The target is a cell division protein from Paenibacillus.

Target sequence: MKMSKTNKNTYTLIGQGSDMEGTLRSESGIRIEGIFRGEIESSGEVVIGASGEAHSNIKGSTIIVAGKVFGDVVAEGRLTLLENGHIVGNIDARSLVISEGGRLNGETRMDHPAAEGRAALGKSAIQTGAETV

Starting antibody Fv, numbered sequentially along each chain: VH: DVQLQESGPSLVKPSQTLSLTCSVTGDSISDGLWSWIRKFPGNRLEYMGYVSDSGVTLYNPSLKSRISITRDTSKNQYYLDLNSVTTEDTATYYCANGGFEYWGQGTLVTVSA VL: DIVLTQSPATLSVTPGNSVSLSCRASQSVGSSLHWYQQKSHESPRLLIKFASTRLSGIPSRFSGSGSGTDFTLSINSVETEDFGMYFCQQSRRQLTTFGGGTKLEIK

The two are predicted to dock like this:
């Protein structure tokens, strides 16, 4: 039987139903499924799950938003905004992937061009199929 | 068009709770952020806090022990409660949406014995 | 907290002349700086968001510039309806803060 040398799925998890405040710094993955207020920083992956709500400035390598973020997001690599994700704040990322239904209210800045010239998606409309007031 | 309107008492005694209502028309408070801001005599503006579309709040740390922002989505209203007021809480109070594109007309609340 | 310092505190101008209003942040706010007008007995009115983006319905004589710590609101050919208070606001850091304001008044 061949044994795997690396078996890690170590994440800092803020579980659904939690309401926490402070500064969260980690060298590994961070997953938010509850409410977090304060700063979030990881050298790894940061995931705001579908039930998660971060009132936070977030810095990470890869950032995935399926829930809600109220604050600025800095991704050293890719930011992915999933179909029910909502970011209210400015984004600085190397690349940005927005699924249909993802909503972004704020300015977008990218170190390397991966999207349109100006940040029209971040300046005005909800990136859903429904443009409402 | 989106419209916001503050309502509540114009005079509150020290140590009492200041309670205001923001009524919103033309948009649903179940979407976005909904804020309270106040302007002191002398034109200083202070951001007080918000309630999000899921009911989660963020408050100014200087007010954190005294402030509560709540909502009633069935009435499309959100509320400010500020406990234990002093004369230093005398200000014009505004409600506004999260982008601050729409503001209420403001309501002057005087805290006086 | 980020302190926003507006200057001058009062600016007197003859209608038709152009003016510039300054807002300086105690630390960088990137482009997350917004400008408001407030006339007597009115609520604040958002003019410029994200340093330079004019809102729909705001006259083209208003423009904003700057990034980081130094920002300017320019009003070309001031009109009589432009007199009032002007505030800047940053949204880069929690908590959001406002400047002390500049009063624009008729000379």
């Amino acid at each position: 039987m061949k044994m795997s040398k690396t078996n890690k799925n170590t994440y800092t998890l803020i579980g659904q139903g939690s309401d926490m405040e402070g500064t969260l710094r980690s060298e590994s993955g961070i997953r938010i499924e509850g409410i977090f207020r304060g700063e979030i920083e990881s050298s790894g992956e940061v995931v705001i799950g579908a039930s998660g709500e971060a009132h936070s400035n977030i810095k990470g390598s890869t950032i995935i938003v399926a829930g809600k973020v109220f604050g600025d997001v800095v991704a050293e690599g890719r930011l992915t905004l999933l179909e029910n994700g909502h970011i209210v704040g400015n984004i600085d990322a190397r690349s940005l992937v927005i699924s249909e239904g993802g909503r972004l209210n704020g300015e977008t800045r990218m170190d390397h061009p991966a999207a349109e010239g100006r940040a029209a998606l971040g300046k005005s409309a909800i990136q859903t199929g429904a443009e409402t007031v | 068009d989106v419209q916001l309107q503050e309502s509540g008492p114009s005079l509150v005694k020290p140590s009492q709770t200041l309670s205001l209502t923001c009524s919103v028309t033309g948009d649903s408070i179940s979407d976005g952020l909904w804020s309270w801001i106040r302007k002191f005599p002398g034109n200083r503006l202070e951001y007080m806090g918000y309630v999000s579309d899921s009911g989660v709040t963020l408050y100014n740390p200087s007010l954190k022990s005294r402030i509560s922002i709540t909502r009633d989505t069935s009435k499309n209203q959100y509320y400010l409660d500020l406990n234990s007021v002093t004369t230093e809480d005398t200000a014009t109070y505004y409600c506004a949406n999260g982008g601050f594109e729409y503001w209420g007309q403001g309501t002057l609340v005087t805290v006086s014995a | 907290d980020i302190v926003l310092t507006q200057s001058p505190a009062t600016l007197s101008v003859t209608p038709g002349n152009s003016v510039s209003l300054s807002c300086r942040a105690s630390q960088s706010v990137g482009s997350s700086l917004h400008w408001y007008q407030q006339k007597s007995h009115e609520s604040p009115r958002l003019l410029i968001k994200f340093a330079s983006t004019r809102l729909s319905g705001i006259p083209s004589r208003f423009s904003g510039s700057g990034s980081g710590t130094d920002f300017t609101l320019s009003i070309n050919s001031v009109e009589t309806e432009d007199f009032g208070m002007y505030f800047c606001q940053q949204s880069r850091r929690q908590l959001t803060t406002f400047g002390g304001g500049t009063k624009l008044e008729i000379k």

All structures and outcomes here come from prediction, and no affinity has been measured.

## Trial 1: Light-chain Gly30 and Thr53

Light-chain Gly30 to Glu and Thr53 to Arg replace residues with no steady target contact. The pair is predicted to bind better and becomes the running best. The pose shifts, and Glu30 forms a salt bridge with target Lys59, while Arg53 only grazes target Arg109. The new charge pair is the likelier explanation, though neither substitution is tested alone.

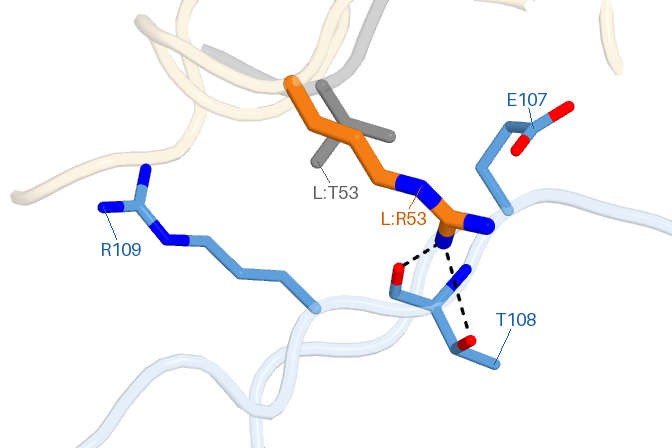
Light-chain Thr53 to Arg near target Glu107, Thr108 and Arg109, with the old binder laid onto the new pose, the old side chain gray, the new one orange and target residues blue. Throughout, dashed lines are the polar contacts of just the one model drawn; a bond that most other predictions lack is treated as absent in the text.

## Trial 2: Heavy-chain Leu33 and light-chain Gln94

Heavy-chain Leu33 to Trp comes with light-chain Gln94 to Ser. Leu33 rests against target Phe70; Gln94 lies against target Gly38 and makes backbone hydrogen bonds with Glu39 and His55. Predicted affinity decreases sharply, and no reliable pose emerges. Tryptophan may crowd Phe70, or serine may be too short to fill the space glutamine occupied.

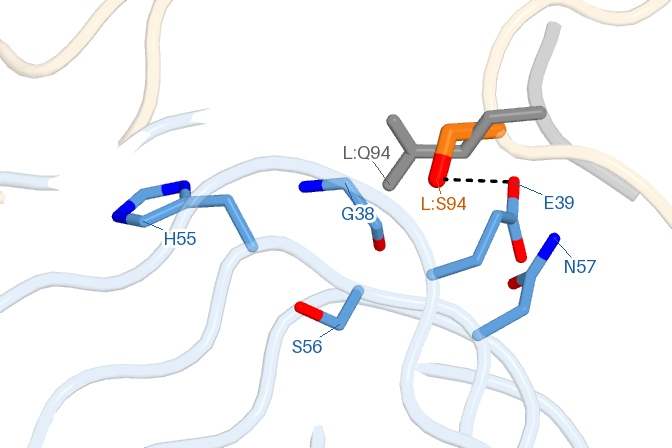
Light-chain Gln94 to Ser, with target Gly38, Glu39, His55, Ser56 and Asn57.

## Trial 3: Light-chain Arg53 and Arg92

The substitutions are light-chain Arg53 to Gln and Arg92 to Trp. Arg53 grazes target Arg109, while Arg92 pairs with target Glu41 but also lies against the like-charged Lys59. Together they are predicted to be neutral, so neither is kept.

In a shifted pose, Gln53 remains peripheral. Trp92 meets target Asn57, Lys59, Asp72 and Val74, with a backbone hydrogen bond to Asn57, and light-chain Lys49 gains a salt bridge to target Glu107. These gains may simply offset the lost Glu41 pairing.

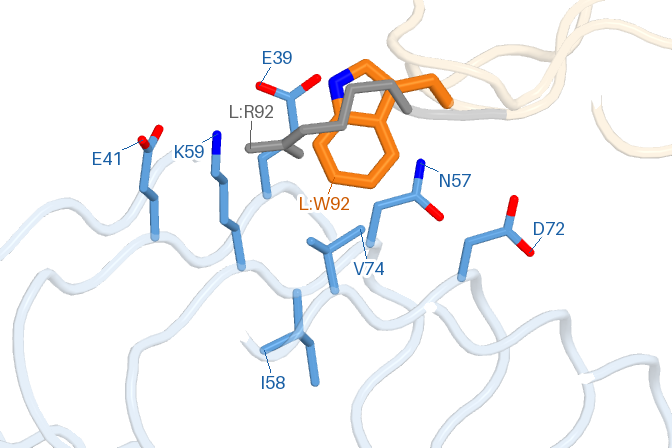
Light-chain Arg92 to Trp, with target Glu39, Glu41, Asn57, Lys59, Asp72 and Val74.

## Trial 4: Heavy-chain Asp53 and light-chain Arg93

Heavy-chain Asp53 to Asn is combined with light-chain Arg93 to Tyr. Asp53 forms a salt bridge with target Lys68 and touches Phe70; Arg93 pairs with target Glu41, lying against Glu39 and near Arg25. The variant is predicted to bind far worse and cannot be placed with confidence. Losing both charge pairs without compensation could be responsible, as could a poor fit for the tyrosine.

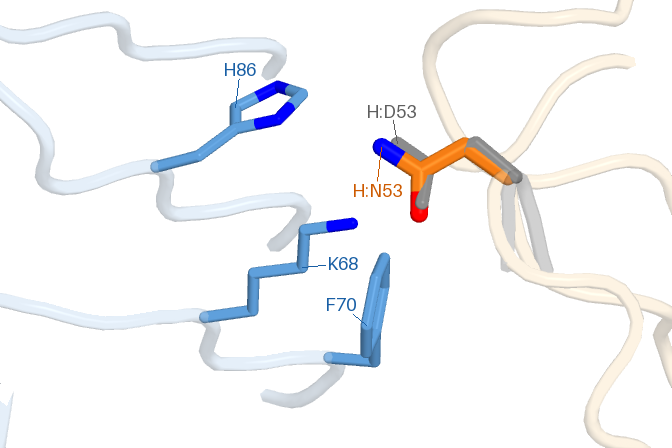
Heavy-chain Asp53 to Asn, laid onto the earlier pose, with target Lys68, Phe70 and His86.

## Trial 5: Heavy-chain Ser54 and Glu101

Heavy-chain Ser54 to Gln changes a residue hydrogen-bonded to target Glu53, and heavy-chain Glu101 to Tyr changes one with no steady contact. The predicted effect is strongly negative, leaving the binding mode uncertain. A longer side chain may not fit where serine reaches Glu53, but the tyrosine could also contribute.

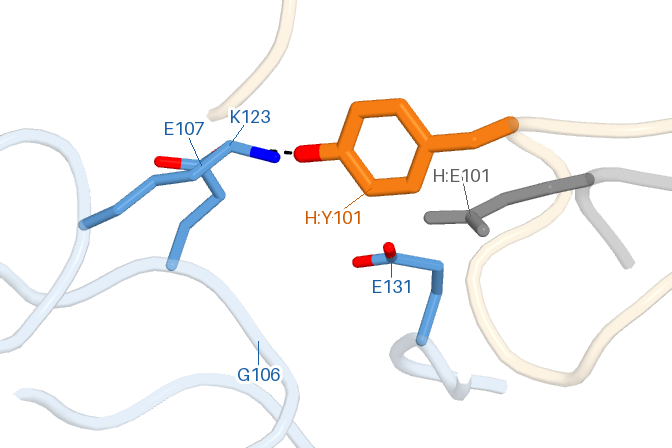
Heavy-chain Glu101 to Tyr, with target Gly106, Glu107, Lys123 and Glu131.

## Trial 6: Light-chain Arg93

Light-chain Arg93 to Ile removes the side chain that pairs with target Glu41, touches Glu39 and approaches Arg25. Predicted affinity is essentially unchanged, and the running best stays. Ile93 only brushes target Glu39 and Asn57. The salt bridge appears dispensable, perhaps because repulsion from Arg25 disappears with it, so its loss alone is unlikely to explain trial 4.

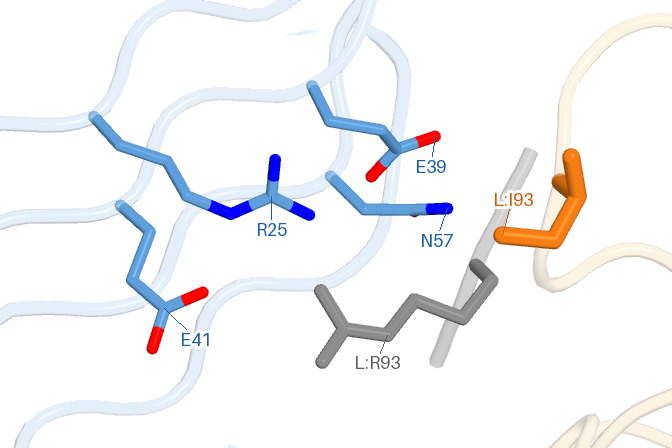
Light-chain Arg93 to Ile, with target Arg25, Glu39, Glu41 and Asn57.

## Trial 7: Heavy-chain Tyr50 and light-chain Leu55

Heavy-chain Tyr50 to Phe accompanies light-chain Leu55 to Val. Tyr50 both leans against and hydrogen-bonds to target His55, whereas Leu55 has no steady contact. This design is predicted to bind much more weakly, with no dependable pose. Phenylalanine keeps the ring but lacks the hydroxyl, which points to the lost hydrogen bond, although an indirect effect of Val55 remains possible.

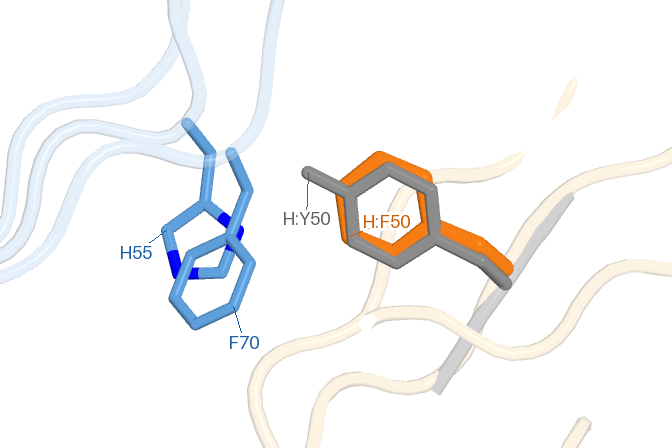
Heavy-chain Tyr50 to Phe, laid onto the earlier pose, with target His55 and Phe70.

## Trial 8: Heavy-chain Ser52 and light-chain Arg53

Heavy-chain Ser52 to Tyr is paired with light-chain Arg53 to Ser. Ser52 sits against target Phe70, and Arg53 makes glancing contact with target Arg109. The combination is predicted to be highly deleterious, and its pose is unresolved. Since Arg53 touches so little, I suspect the tyrosine is too large for serine's place, though this trial cannot separate them.

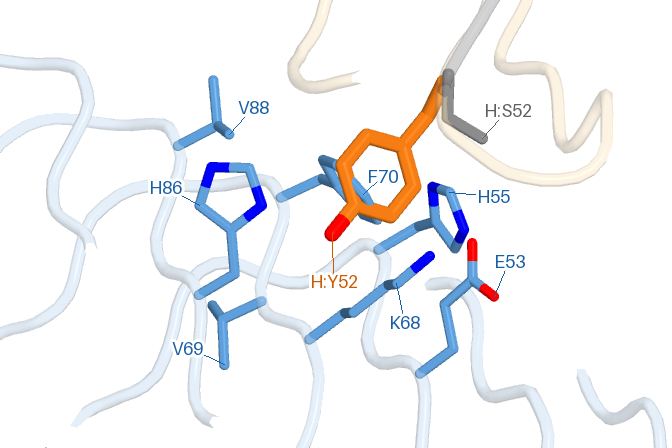
Heavy-chain Ser52 to Tyr, laid onto the earlier pose, with target residues including Glu53, His55, Lys68 and Phe70.

## Trial 9: Light-chain Arg92

Light-chain Arg92 to Asp reverses the charge of a residue paired with target Glu41 and adjacent to Lys59. Predicted affinity decreases, and the model settles on no clear pose. Aspartate might complement Lys59, but it would also face the acidic Glu41. Given that tryptophan was tolerated in trial 3, negative charge or lost bulk seems a likelier problem than the absence of arginine itself.

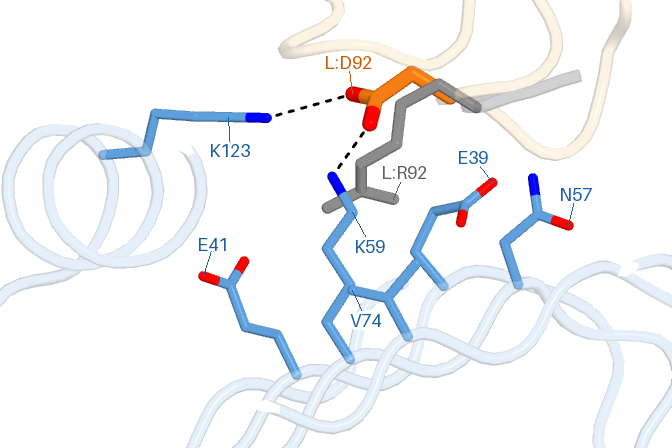
Light-chain Arg92 to Asp, with target residues including Glu39, Glu41, Asn57 and Lys59.

## Trial 10: Light-chain Gln94

Light-chain Gln94 to Met alters the residue that lies against target Gly38 and hydrogen-bonds to Glu39 and the His55 backbone. It is predicted to bind more tightly and is carried into the running best.

Met94 keeps the backbone bond to Glu39 and, despite losing the bond to His55, nestles against target Gly38, His55, Ser56 and Asn57. The pose shifts, and light-chain Lys49 gains a salt bridge with target Glu107. A flexible, nonpolar side chain probably fills this site better than an amide.

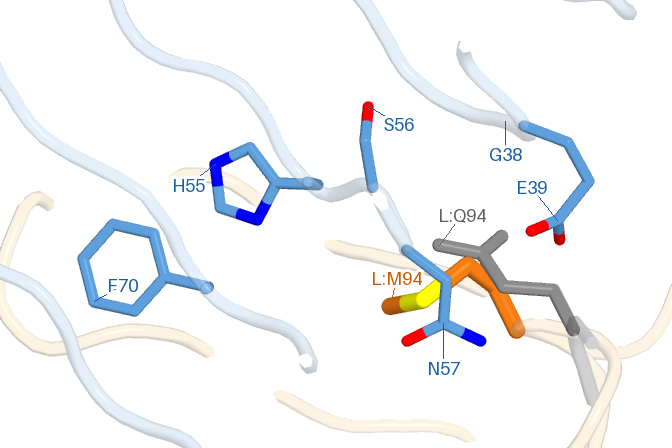
Light-chain Gln94 to Met, with target Gly38, Glu39, His55, Ser56, Asn57 and Phe70.

## Trial 11: Light-chain Ser91

Light-chain Ser91 to Leu enlarges a residue whose contact is a backbone hydrogen bond to target Asn57. The predicted effect is negative, so serine stays. The bond survives in a shifted pose, and the contacts do not explain the decline; leucine's bulk may disturb the loop.

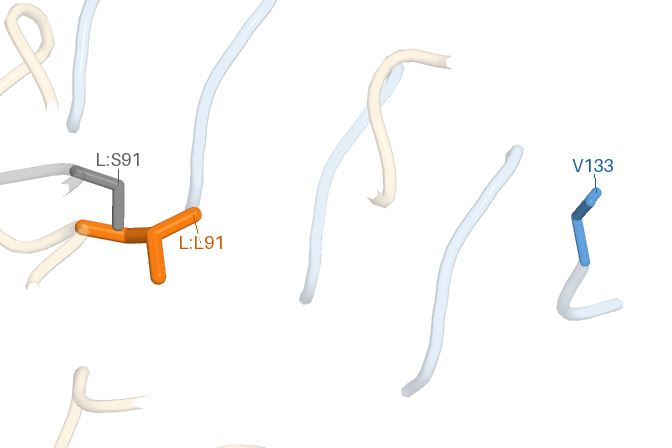
Light-chain Ser91 to Leu, with target Val133.

## Trial 12: Light-chain Ser91

Light-chain Ser91 to Thr adds a methyl group at the same position, whose backbone bonds to target Asn57. This substitution is predicted to be neutral and is not retained. Again the pose shifts and the bond persists. Taken with leucine, this suggests a preference for a small or hydroxyl-bearing side chain.

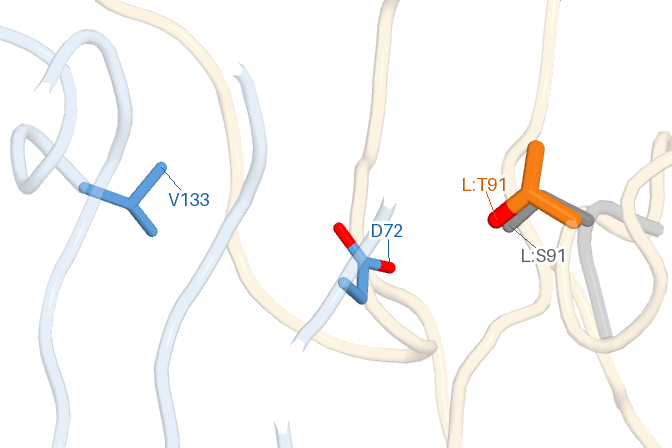
Light-chain Ser91 to Thr, with target Asp72 and Val133.

## Trial 13: Heavy-chain Leu33 and light-chain Arg93

Heavy-chain Leu33 to Gln comes with light-chain Arg93 to Lys. Leu33 contacts target Phe70, and Arg93 now rests against target Glu39. The pair is predicted to bind worse. Gln33 hardly reaches Phe70, Lys93 only skims target Glu39 and Asn57, and light-chain Lys49 loses its salt bridge to target Glu107 as the pose moves. Because position 93 tolerated isoleucine, reduced hydrophobic contact at position 33 is the more plausible cause.

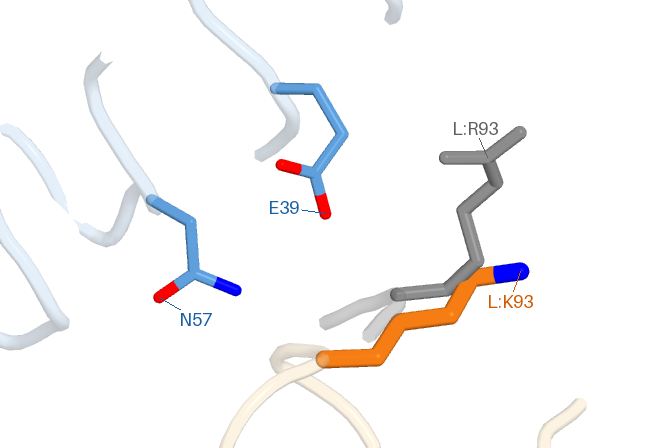
Light-chain Arg93 to Lys, with target Glu39 and Asn57.

## Trial 14: Heavy-chain Asp53

Heavy-chain Asp53 to Tyr replaces the residue that pairs with target Lys68 and touches Phe70. Predicted affinity increases substantially, making this the running best.

Tyr53 lies across target Lys68, Phe70, His86 and Val88 and hydrogen-bonds to His86. With the accompanying shift in pose, heavy-chain Leu33 also reaches Val88. Covering this largely nonpolar patch appears to be worth more than the salt bridge. Asparagine, in trial 4, gave up the charge without offering a comparable surface.

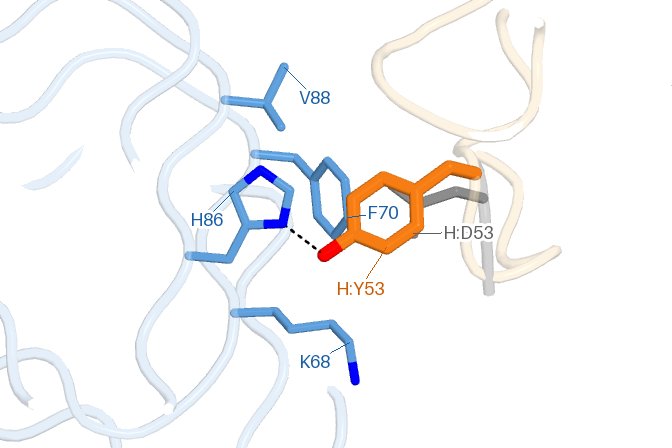
Heavy-chain Asp53 to Tyr, with target Lys68, Phe70, His86 and Val88.

## Trial 15: Heavy-chain Leu33

Heavy-chain Leu33 to Ile rearranges the side chain touching target Phe70 and Val88. The variant is predicted to bind about as well, and leucine is kept. Ile33 makes the same contacts in a shifted pose. A medium-sized aliphatic residue seems to suit this spot, consistent with the poorer predictions for the pairs containing tryptophan or glutamine here.

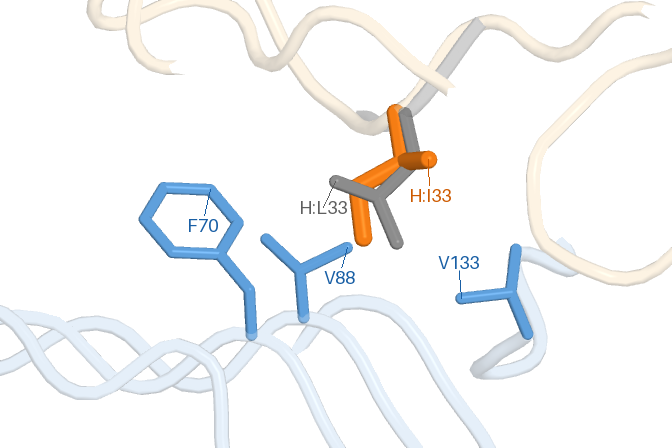
Heavy-chain Leu33 to Ile, with target Phe70, Val88 and Val133.

## Trial 16: Heavy-chain Ser54

Heavy-chain Ser54 to Arg places a positive charge where serine hydrogen-bonds to target Glu53. It is predicted to be strongly deleterious, and no trustworthy pose results. Although arginine could in principle pair with glutamate, it is probably too long for this geometry, and target Lys68 may repel it. Excess length would also fit the glutamine result in trial 5.

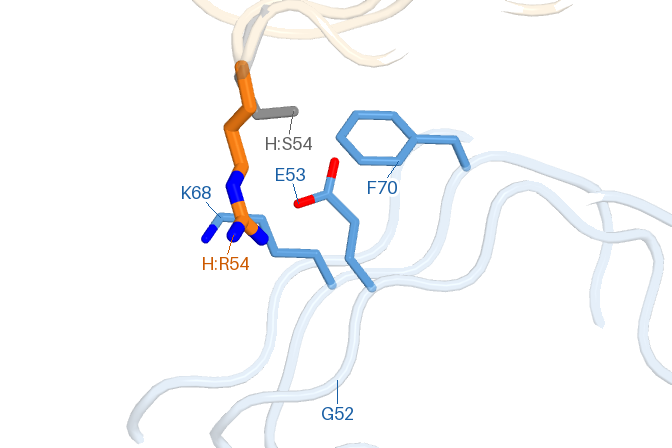
Heavy-chain Ser54 to Arg, laid onto the earlier pose, with target Gly52, Glu53, Lys68 and Phe70.

## The overall best design

The design from trial 14 is the overall best, carrying light-chain Gly30 to Glu, Thr53 to Arg and Gln94 to Met, plus heavy-chain Asp53 to Tyr. It is predicted to bind far better than the start, with a confidently modelled interface.

Final sequence: VH: DVQLQESGPSLVKPSQTLSLTCSVTGDSISDGLWSWIRKFPGNRLEYMGYVSYSGVTLYNPSLKSRISITRDTSKNQYYLDLNSVTTEDTATYYCANGGFEYWGQGTLVTVSA VL: DIVLTQSPATLSVTPGNSVSLSCRASQSVESSLHWYQQKSHESPRLLIKFASRRLSGIPSRFSGSGSGTDFTLSINSVETEDFGMYFCQQSRRMLTTFGGGTKLEIK

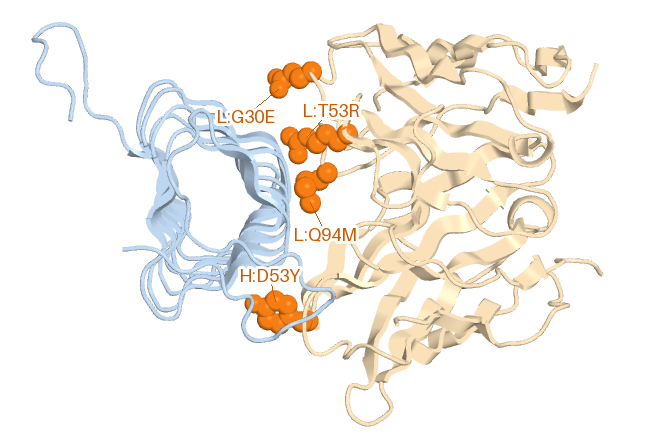
The whole final complex, with the target pale blue, the binder pale orange and side chains that differ from the start as orange spheres.

## What this target wants

The predictions favor covering the target's strand surface around Phe70, His86 and Val88, using tyrosine at heavy-chain 53 and leucine or isoleucine at heavy-chain 33. Beside this patch, they favor keeping heavy-chain Ser54 for target Glu53 and, on evidence from paired substitutions, a small residue at heavy-chain 52 and the Tyr50 hydroxyl for target His55.

In the light chain, they favor methionine at 94 against target Gly38 and His55 through Asn57, serine or threonine at 91, and probably glutamate at 30 opposite target Lys59. Salt bridges also join heavy-chain Asp31 and Lys64 to target Arg103 and Glu21, and light-chain Lys49 to target Glu107, though none was tested directly. Light-chain 93 can do without its charge.

The predictions argue against aspartate at light-chain 92, where arginine finally pairs with target Glu39 and Glu41, and against leucine at light-chain 91 or long side chains at heavy-chain 54. Added bulk is favored where it covers available target surface, and disfavored at the small serines that appear to fit closely already.